# A nanobody against a 4'-phosphopantetheinyl transferase domain

A tryptophan sits among leucines and phenylalanines at this site, forming a hydrophobic patch with arginines and acidic residues nearby. The target is a 4'-phosphopantetheinyl transferase domain-containing protein from Propionibacteriaceae, and the binder is a 119-residue nanobody. Every structure and outcome here is a model's prediction, not an experimental result.

Target: MTLRGVGVDVVDLLRFRSLIDRRGQTLARRWFDTEELDQPGDRALNLARSFAVKEAVLKALRPSAVHHPRWREIVAVGDGTSMSVRLSGLVKREADAWGVRSICVTTAVRDQILIATAIAEVAQTSGTSPSSTGLS

Starting nanobody: EVQLVESGGGLVQPGGSLRLSCAASGRTFSIYDMGWFRQAPGQEREFVALIDFLGDETDYSDSAKGRFTISRDNAKNTVYLQMNSLKPEDTGVYFCAANRIGSPPLYYWGQGTQVTVSS

Co-folded model of the target and the binder:
Amino acid sequence: MTLRGVGVDVVDLLRFRSLIDRRGQTLARRWFDTEELDQPGDRALNLARSFAVKEAVLKALRPSAVHHPRWREIVAVGDGTSMSVRLSGLVKREADAWGVRSICVTTAVRDQILIATAIAEVAQTSGTSPSSTGLS
Amino acid sequence: EVQLVESGGGLVQPGGSLRLSCAASGRTFSIYDMGWFRQAPGQEREFVALIDFLGDETDYSDSAKGRFTISRDNAKNTVYLQMNSLKPEDTGVYFCAANRIGSPPLYYWGQGTQVTVSS
Repeated sequence: MTLRGVGVDVVDLLRFRSLIDRRGQTLARRWFDTEELDQPGDRALNLARSFAVKEAVLKALRPSAVHHPRWREIVAVGDGTSMSVRLSGLVKREADAWGVRSICVTTAVRDQILIATAIAEVAQTSGTSPSSTGLS
Repeated sequence: EVQLVESGGGLVQPGGSLRLSCAASGRTFSIYDMGWFRQAPGQEREFVALIDFLGDETDYSDSAKGRFTISRDNAKNTVYLQMNSLKPEDTGVYFCAANRIGSPPLYYWGQGTQVTVSS
């Protein structure tokens, strides 16, 4: 098994809650899928988790093409201990082209700080173990 | 991480105008609040102007109000500071600053561009 990458993102929950209070409808239209918006419980906390996971996943995938964020192409839902991620569109096509077979995510909250970690794993490349026969 | 490169500084006479630019690279520009700060020799860096990530809300220092205008172009990943009616006390190094929305209040800084206002 081979890692494509690891990503970490940090969110200040007090600042993010203020952002949702002021701009929530704009963010809902542009950045979040209906599945993320409809999560039960604390909306600001749920969206902060989803946002942090999207950022962590993008960092783990390390896209070579710089383009406008396609936040709705990374759907992240869950309660921190049971997070799921679904890719679509250009983000999915790029991940598939790199052979990404799984993305594992976790979140944790402590003292109003939310941390998201994402690990992208690629399928084993067939017959491509690095040679250890070099004698230099 | 985001990298910021300022340009547009120079020497100008009192009453003149300059337009500063800050080009962002490395990360998606549209998730950053952006600002301008300046530092005169022997002084602490001071706030000049701020624009939120949507471009809808701006704030200015008292010395900048009415003379300076901050704007952003998310398609070009660039923030601007239009400076009019420049005075000698506006002299200093102008720094572009970025704060990712929702992150802890930490700024990424550019290297700065020199603005000199003198006869």

Numbering runs sequentially along each chain, without an antibody scheme. All substitutions are in the binder, and each round is compared with the working design, the best so far.

## Round 1: F53L + S103A

Our model suggests that F53L + S103A greatly hinders recognition of the target. In the starting design, CDR2's F53 lies against target L19, L27 and W31, while CDR3's S103 hydrogen-bonds through its backbone to target R15. The variant cannot be placed reliably. Alanine keeps that backbone, so leucine's smaller surface is the likelier cause.

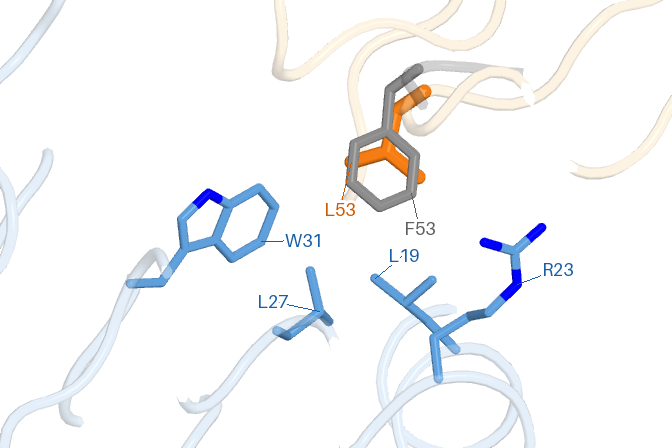
F53L, with the old side chain gray, the new one orange, and target L19, R23, L27 and W31 blue. Here and below, any dashes link polar atoms that lie close in one sampled model; only those that persist from model to model count as bonds in the text.

## Round 2: I31R + E57Y

Following I31R + E57Y, predicted affinity decreases sharply. CDR1's I31 normally touches target W31 and W71, and CDR2's E57 forms salt bridges with target R22 and R23. No dependable complex emerges. Placing a charge between tryptophans and removing an acid beside arginines could both be costly.

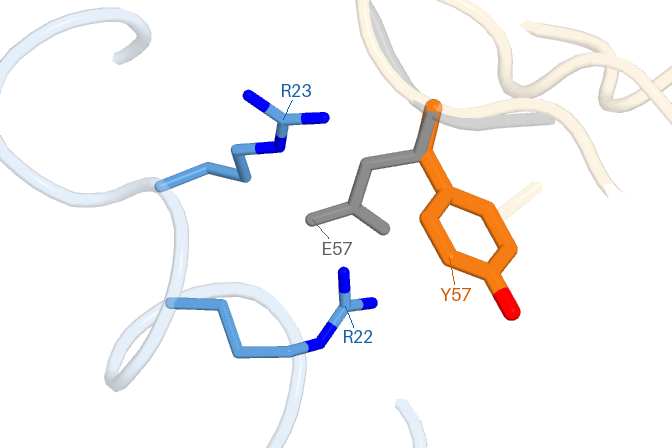
E57Y, laid onto the earlier design's pose, beside target R22 and R23.

## Round 3: N99D + P104D

Given N99D + P104D, the variant is expected to fall far short of the working design in binding. In CDR3, N99 hydrogen-bonds to target R15, and P104 rests against target V10 and D12. The new arrangement is uncertain, but an aspartate at 104 may repel target D12 and loosen a loop that proline stiffens.

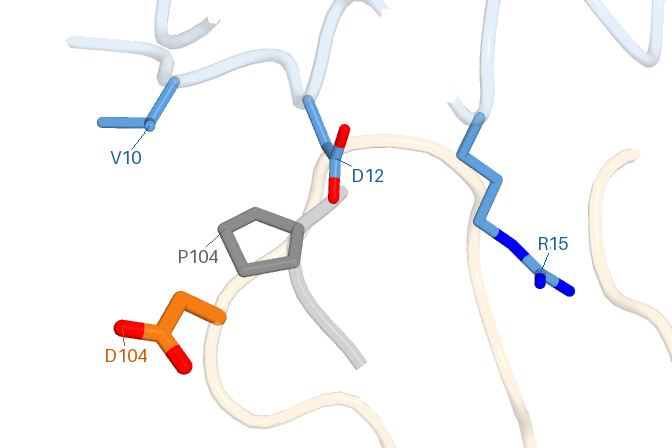
P104D with target V10, D12 and R15.

## Round 4: R27K + R100I

With R27K + R100I, the nanobody is predicted to bind far less readily. CDR1's R27 starts against target K59. CDR3's R100 forms salt bridges with target D9 and E55, hydrogen-bonds to the V10 backbone and touches F51. Isoleucine can make none of those polar interactions, which plausibly explains why the variant finds no settled position.

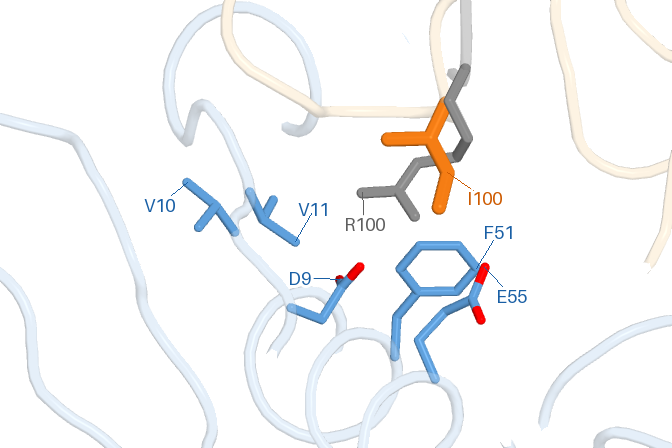
R100I among target D9, V10, V11, F51 and E55.

## Round 5: T28D + P105K

Our model suggests that T28D + P105K enhances recognition of the target. In CDR1, D28 keeps threonine's contact with target P69 and adds a hydrogen bond to target W71. In CDR3, K105 leans on target R15, as proline does. A carboxylate is a good acceptor for the indole NH, so the new bond may explain the gain, though neither substitution is tested alone. Both enter the working design.

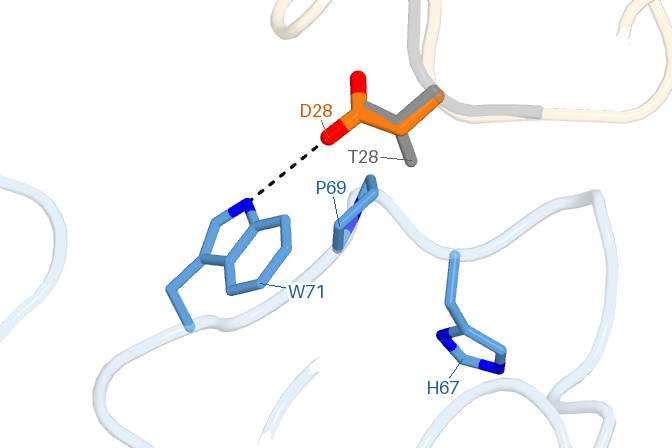
T28D near target H67, P69 and W71.

## Round 6: E57D + S103L

Computed affinity drops steeply following E57D + S103L. Binder D57 only grazes target R23, giving up the salt bridges to R22 and R23. Binder L103 keeps the backbone bond to target R15 and reaches V10, but binder P104 loses V10 and D28 loses its bond to target W71. The bulkier leucine may shift how the nanobody sits.

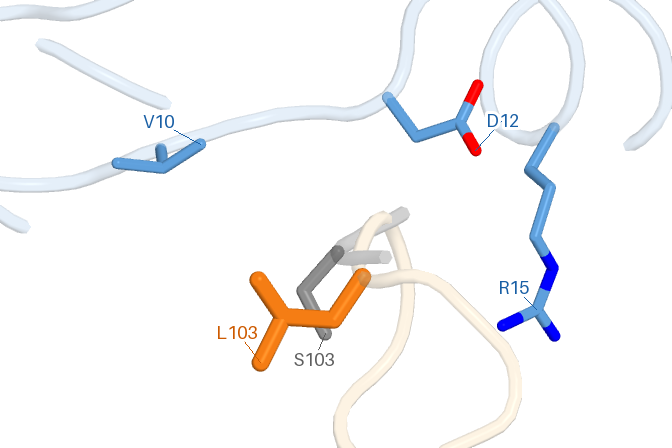
S103L beside target V10, D12 and R15.

## Round 7: D28P + F53L

Given D28P + F53L, binding is expected to fall well below that of the working design. The model offers no trustworthy placement. Proline's side chain cannot accept the hydrogen bond from target W71, and leucine probably covers less of target L19, L27 and W31. F53L has now fared badly with two different partners.

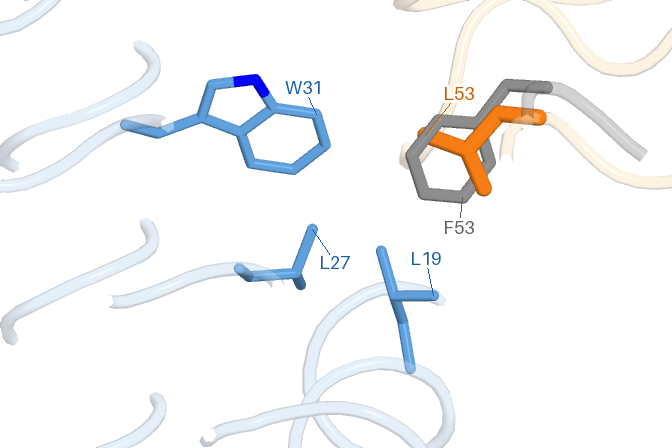
F53L against target L19, L27 and W31.

## Round 8: D28L + N99L

Carrying D28L + N99L, the nanobody is modelled as binding much less readily. Binder L28 touches target H68 instead of P69 and W71. Binder L99 stays against target R15 but cannot hydrogen-bond to it as asparagine does. Nonpolar contact seems a poor exchange for these directional bonds.

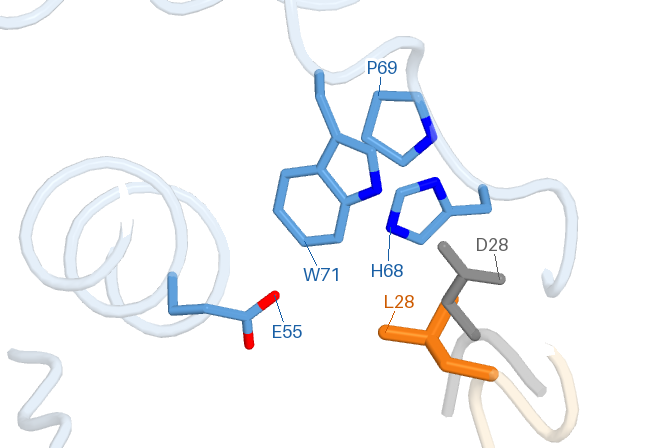
D28L with target E55, H68, P69 and W71.

## Round 9: I31Y + G102F

Our model suggests that I31Y + G102F severely hinders recognition. In the working design, I31 meets target W31 and W71, and CDR3's G102 makes a backbone-to-backbone hydrogen bond with target D12. Two added rings may disturb that fit, although the variant's geometry is too uncertain to show how.

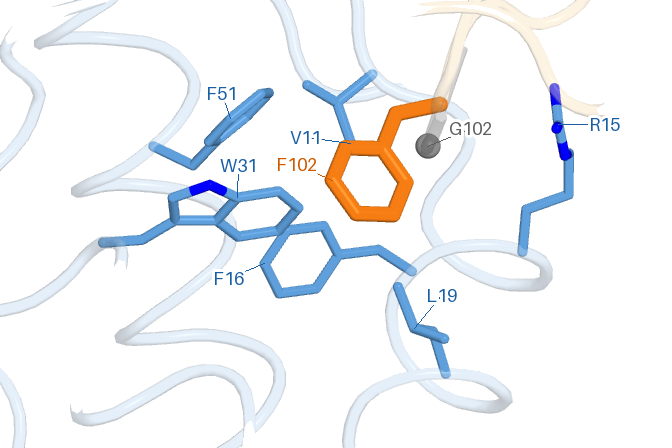
G102F among target V11, R15, F16, L19, W31 and F51.

## Round 10: R27G + G102F

Following R27G + G102F, predicted affinity decreases greatly. Binder F102 keeps the backbone bond to target D12 and contacts V11, F16, L19, W31 and F51. Meanwhile binder R100 loses target F51, and G27 makes no lasting contact where arginine meets target K59. The new ring may compete with R100, but the contacts do not fully explain so large a loss.

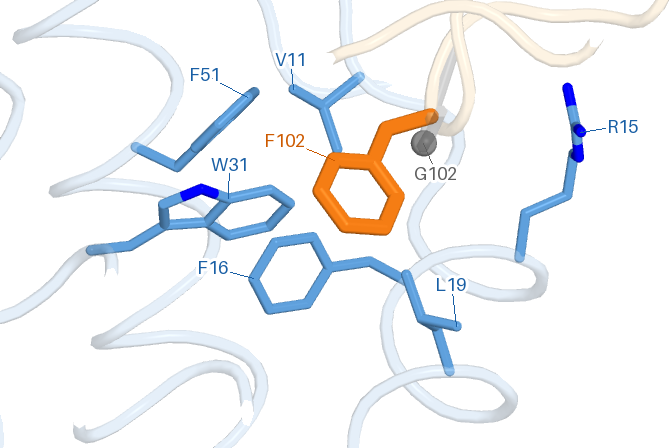
G102F with target V11, R15, F16, L19, W31 and F51.

## Round 11: D33I + D56Y

Given D33I + D56Y, the variant is expected to trail the working design badly in binding. CDR1's D33 only brushes target R15, while CDR2's D56 forms a salt bridge with target R23. The variant has no reliable binding mode, perhaps because removing two acids weakens attraction to this arginine-rich surface.

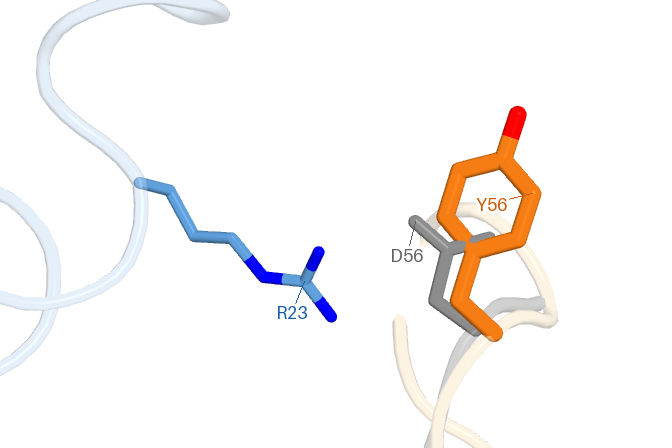
D56Y, laid onto the earlier design's pose, beside target R23.

## Round 12: E57D + I101F

With E57D + I101F, the nanobody is predicted to bind more readily. In CDR3, F101 keeps isoleucine's contacts with target L19 and W31 and extends to L27 and F51, probably filling the hydrophobic patch better. Binder D57 retains the salt bridges to target R22 and R23, although binder D56 loses its own to R23. The shorter acid can therefore reach, suggesting that E57D alone does not explain round 6. Both substitutions join the working design.

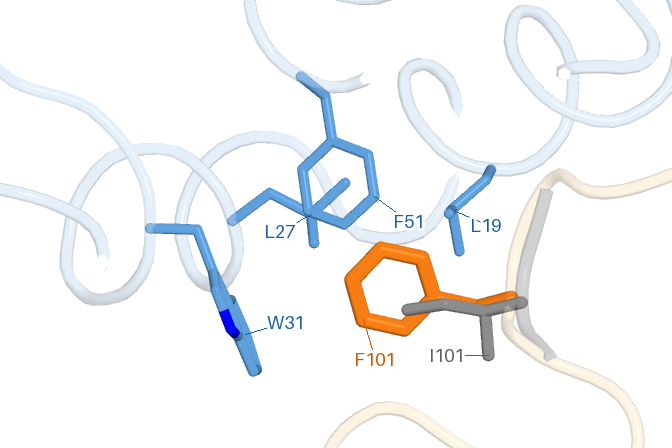
I101F against target L19, L27, W31 and F51.

## Round 13: D28I + S30G

Our model suggests that D28I + S30G strongly hinders recognition. Binder D28 engages target P69 and W71, whereas S30 merely skims target R30 and W31. No convincing complex results. Isoleucine removes a hydrogen-bond acceptor, and glycine may make CDR1 too flexible.

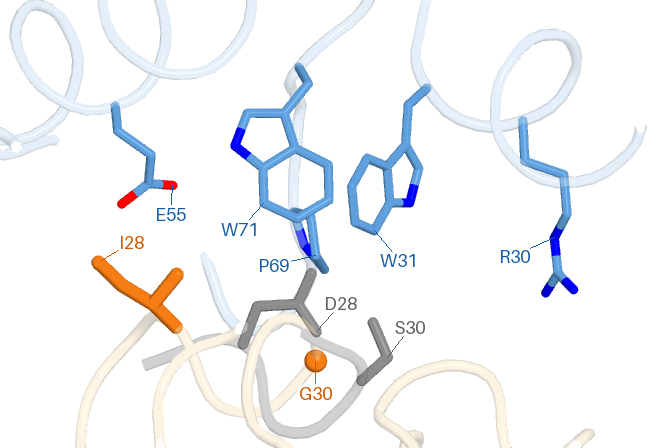
D28I + S30G near target R30, W31, E55, P69 and W71.

## Round 14: D28T + F53W

Modelled affinity falls sharply following D28T + F53W. Binder T28 gives up target P69 and W71 and scarcely reaches H68. Binder W53 keeps phenylalanine's contacts and adds target T26. Elsewhere, binder D33 and D56 gain salt bridges to target R15 and R23 respectively, while binder R100 comes close to the like-charged target K59. That repulsion and the lost W71 bond may outweigh the gains.

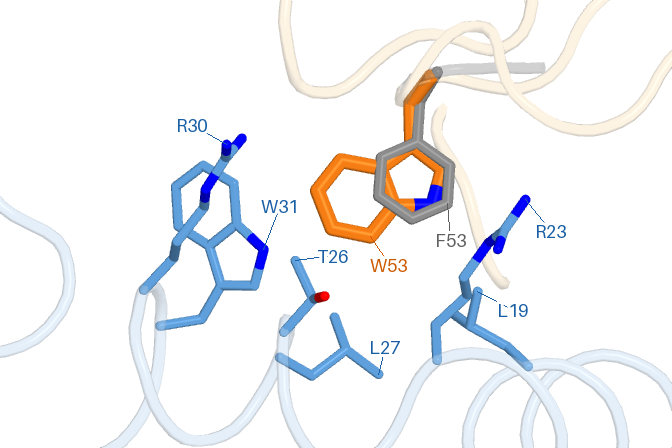
F53W with target L19, R23, T26, L27, R30 and W31.

## Round 15: D28L + S30N

Given D28L + S30N, the variant is expected to bind far more weakly than the working design. Its placement is unresolved. Since binder S30 has only glancing contact with target R30 and W31, suspicion falls on leucine, which cannot replace the bond from D28 to target W71.

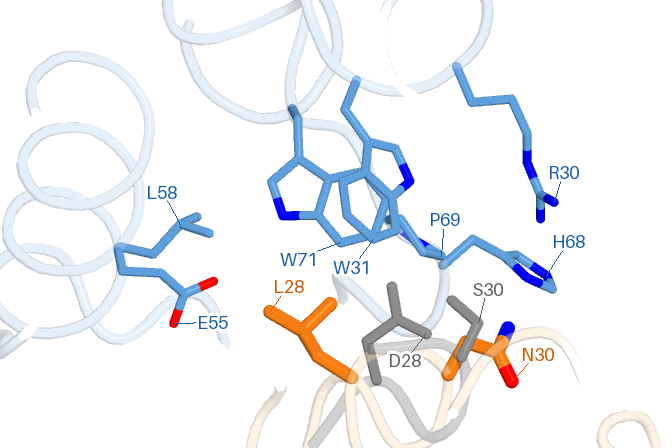
D28L + S30N beside target R30, W31, E55, L58, H68, P69 and W71.

## Round 16: D28F + L54Y

Bearing D28F + L54Y, the nanobody is predicted to bind much less readily. The acceptor for target W71 disappears again, and a ring replaces CDR2's L54, which lies along target R23 and T26. Crowding is possible at either position, but the model yields no firm structure to check.

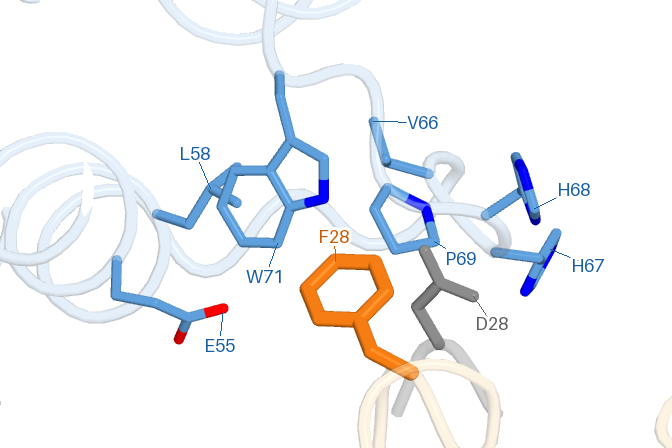
D28F among target E55, L58, V66, H67, H68, P69 and W71.

## Round 17: D56P + F101N

Our model suggests that D56P + F101N greatly impairs recognition. Binder D56 by now hardly meets target R23, whereas F101 nestles among target L19, L27, W31 and F51. The variant's position is doubtful. A small polar amide probably suits this patch poorly, and proline may also distort CDR2.

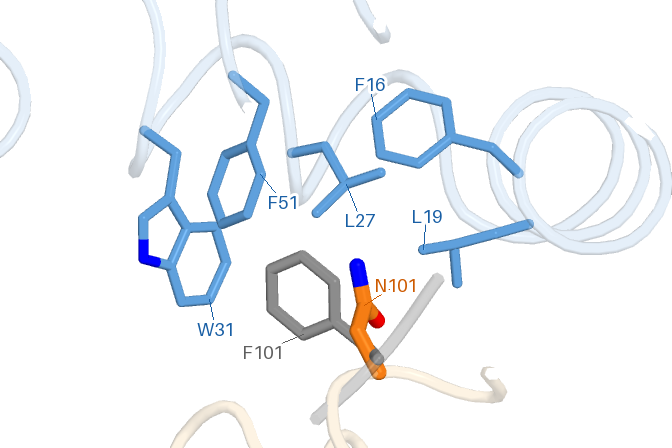
F101N, laid onto the earlier design's pose, with target F16, L19, L27, W31 and F51.

## Round 18: R100H + G102R

Following R100H + G102R, predicted affinity decreases steeply. No credible arrangement appears. Histidine, shorter and mostly neutral, is unlikely to keep the salt bridges to target D9 and E55. At binder position 102, whose backbone pairs with target D12, arginine may push a charge into the hydrophobic patch.

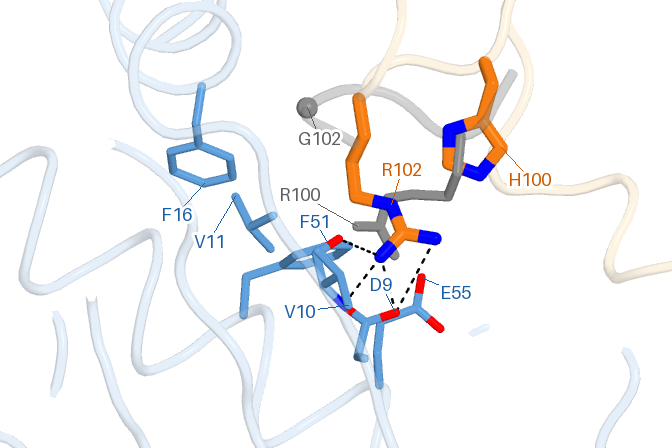
R100H + G102R near target D9, V10, V11, F16, F51 and E55.

## What this target wants

The best design comes from round 12 and carries T28D + E57D + I101F + P105K. It is predicted to bind far better than the start, with a confidently modelled interface.

Final nanobody: EVQLVESGGGLVQPGGSLRLSCAASGRDFSIYDMGWFRQAPGQEREFVALIDFLGDDTDYSDSAKGRFTISRDNAKNTVYLQMNSLKPEDTGVYFCAANRFGSPKLYYWGQGTQVTVSS

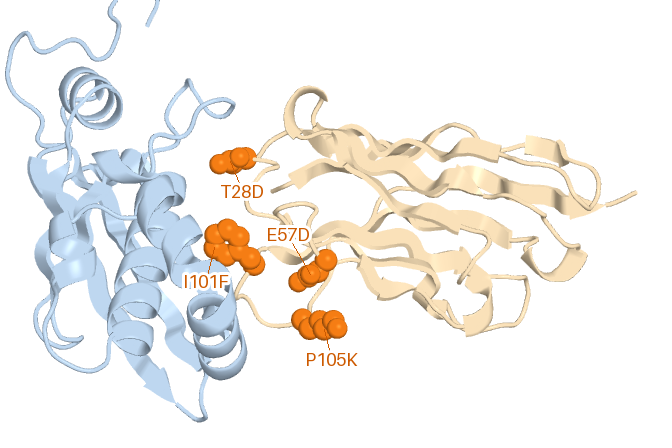
The whole final complex, with the target pale blue, the binder pale orange and the side chains that differ from the start as orange spheres.

Substitutions always come in pairs here, so preferences at single positions are inferences. At the hydrophobic patch around target W31, the predictions favor phenylalanine at binder positions 53 and 101, supported by I31 and, at the edge, L54.

Around that patch they favor matched polar partners. Binder D52 and an acid at 57 meet target R23, with 57 also reaching R22. Binder R100 pairs with target D9 and E55, and binder R27 also reaches E55 in the final design. Binder D28 accepts a hydrogen bond from target W71, and N99 one from target R15. The backbones of binder G102 and S103 hold target D12 and R15, with binder P104 against the V10–D12 strand and K105 beside target R15.

The predictions disfavor replacing D28 or R100, removing acids that face the arginines, changing the ring at 53, making 101 small and polar, and adding bulk at 102 or 103. Extra hydrophobic contact appears to help only when the main polar interactions survive.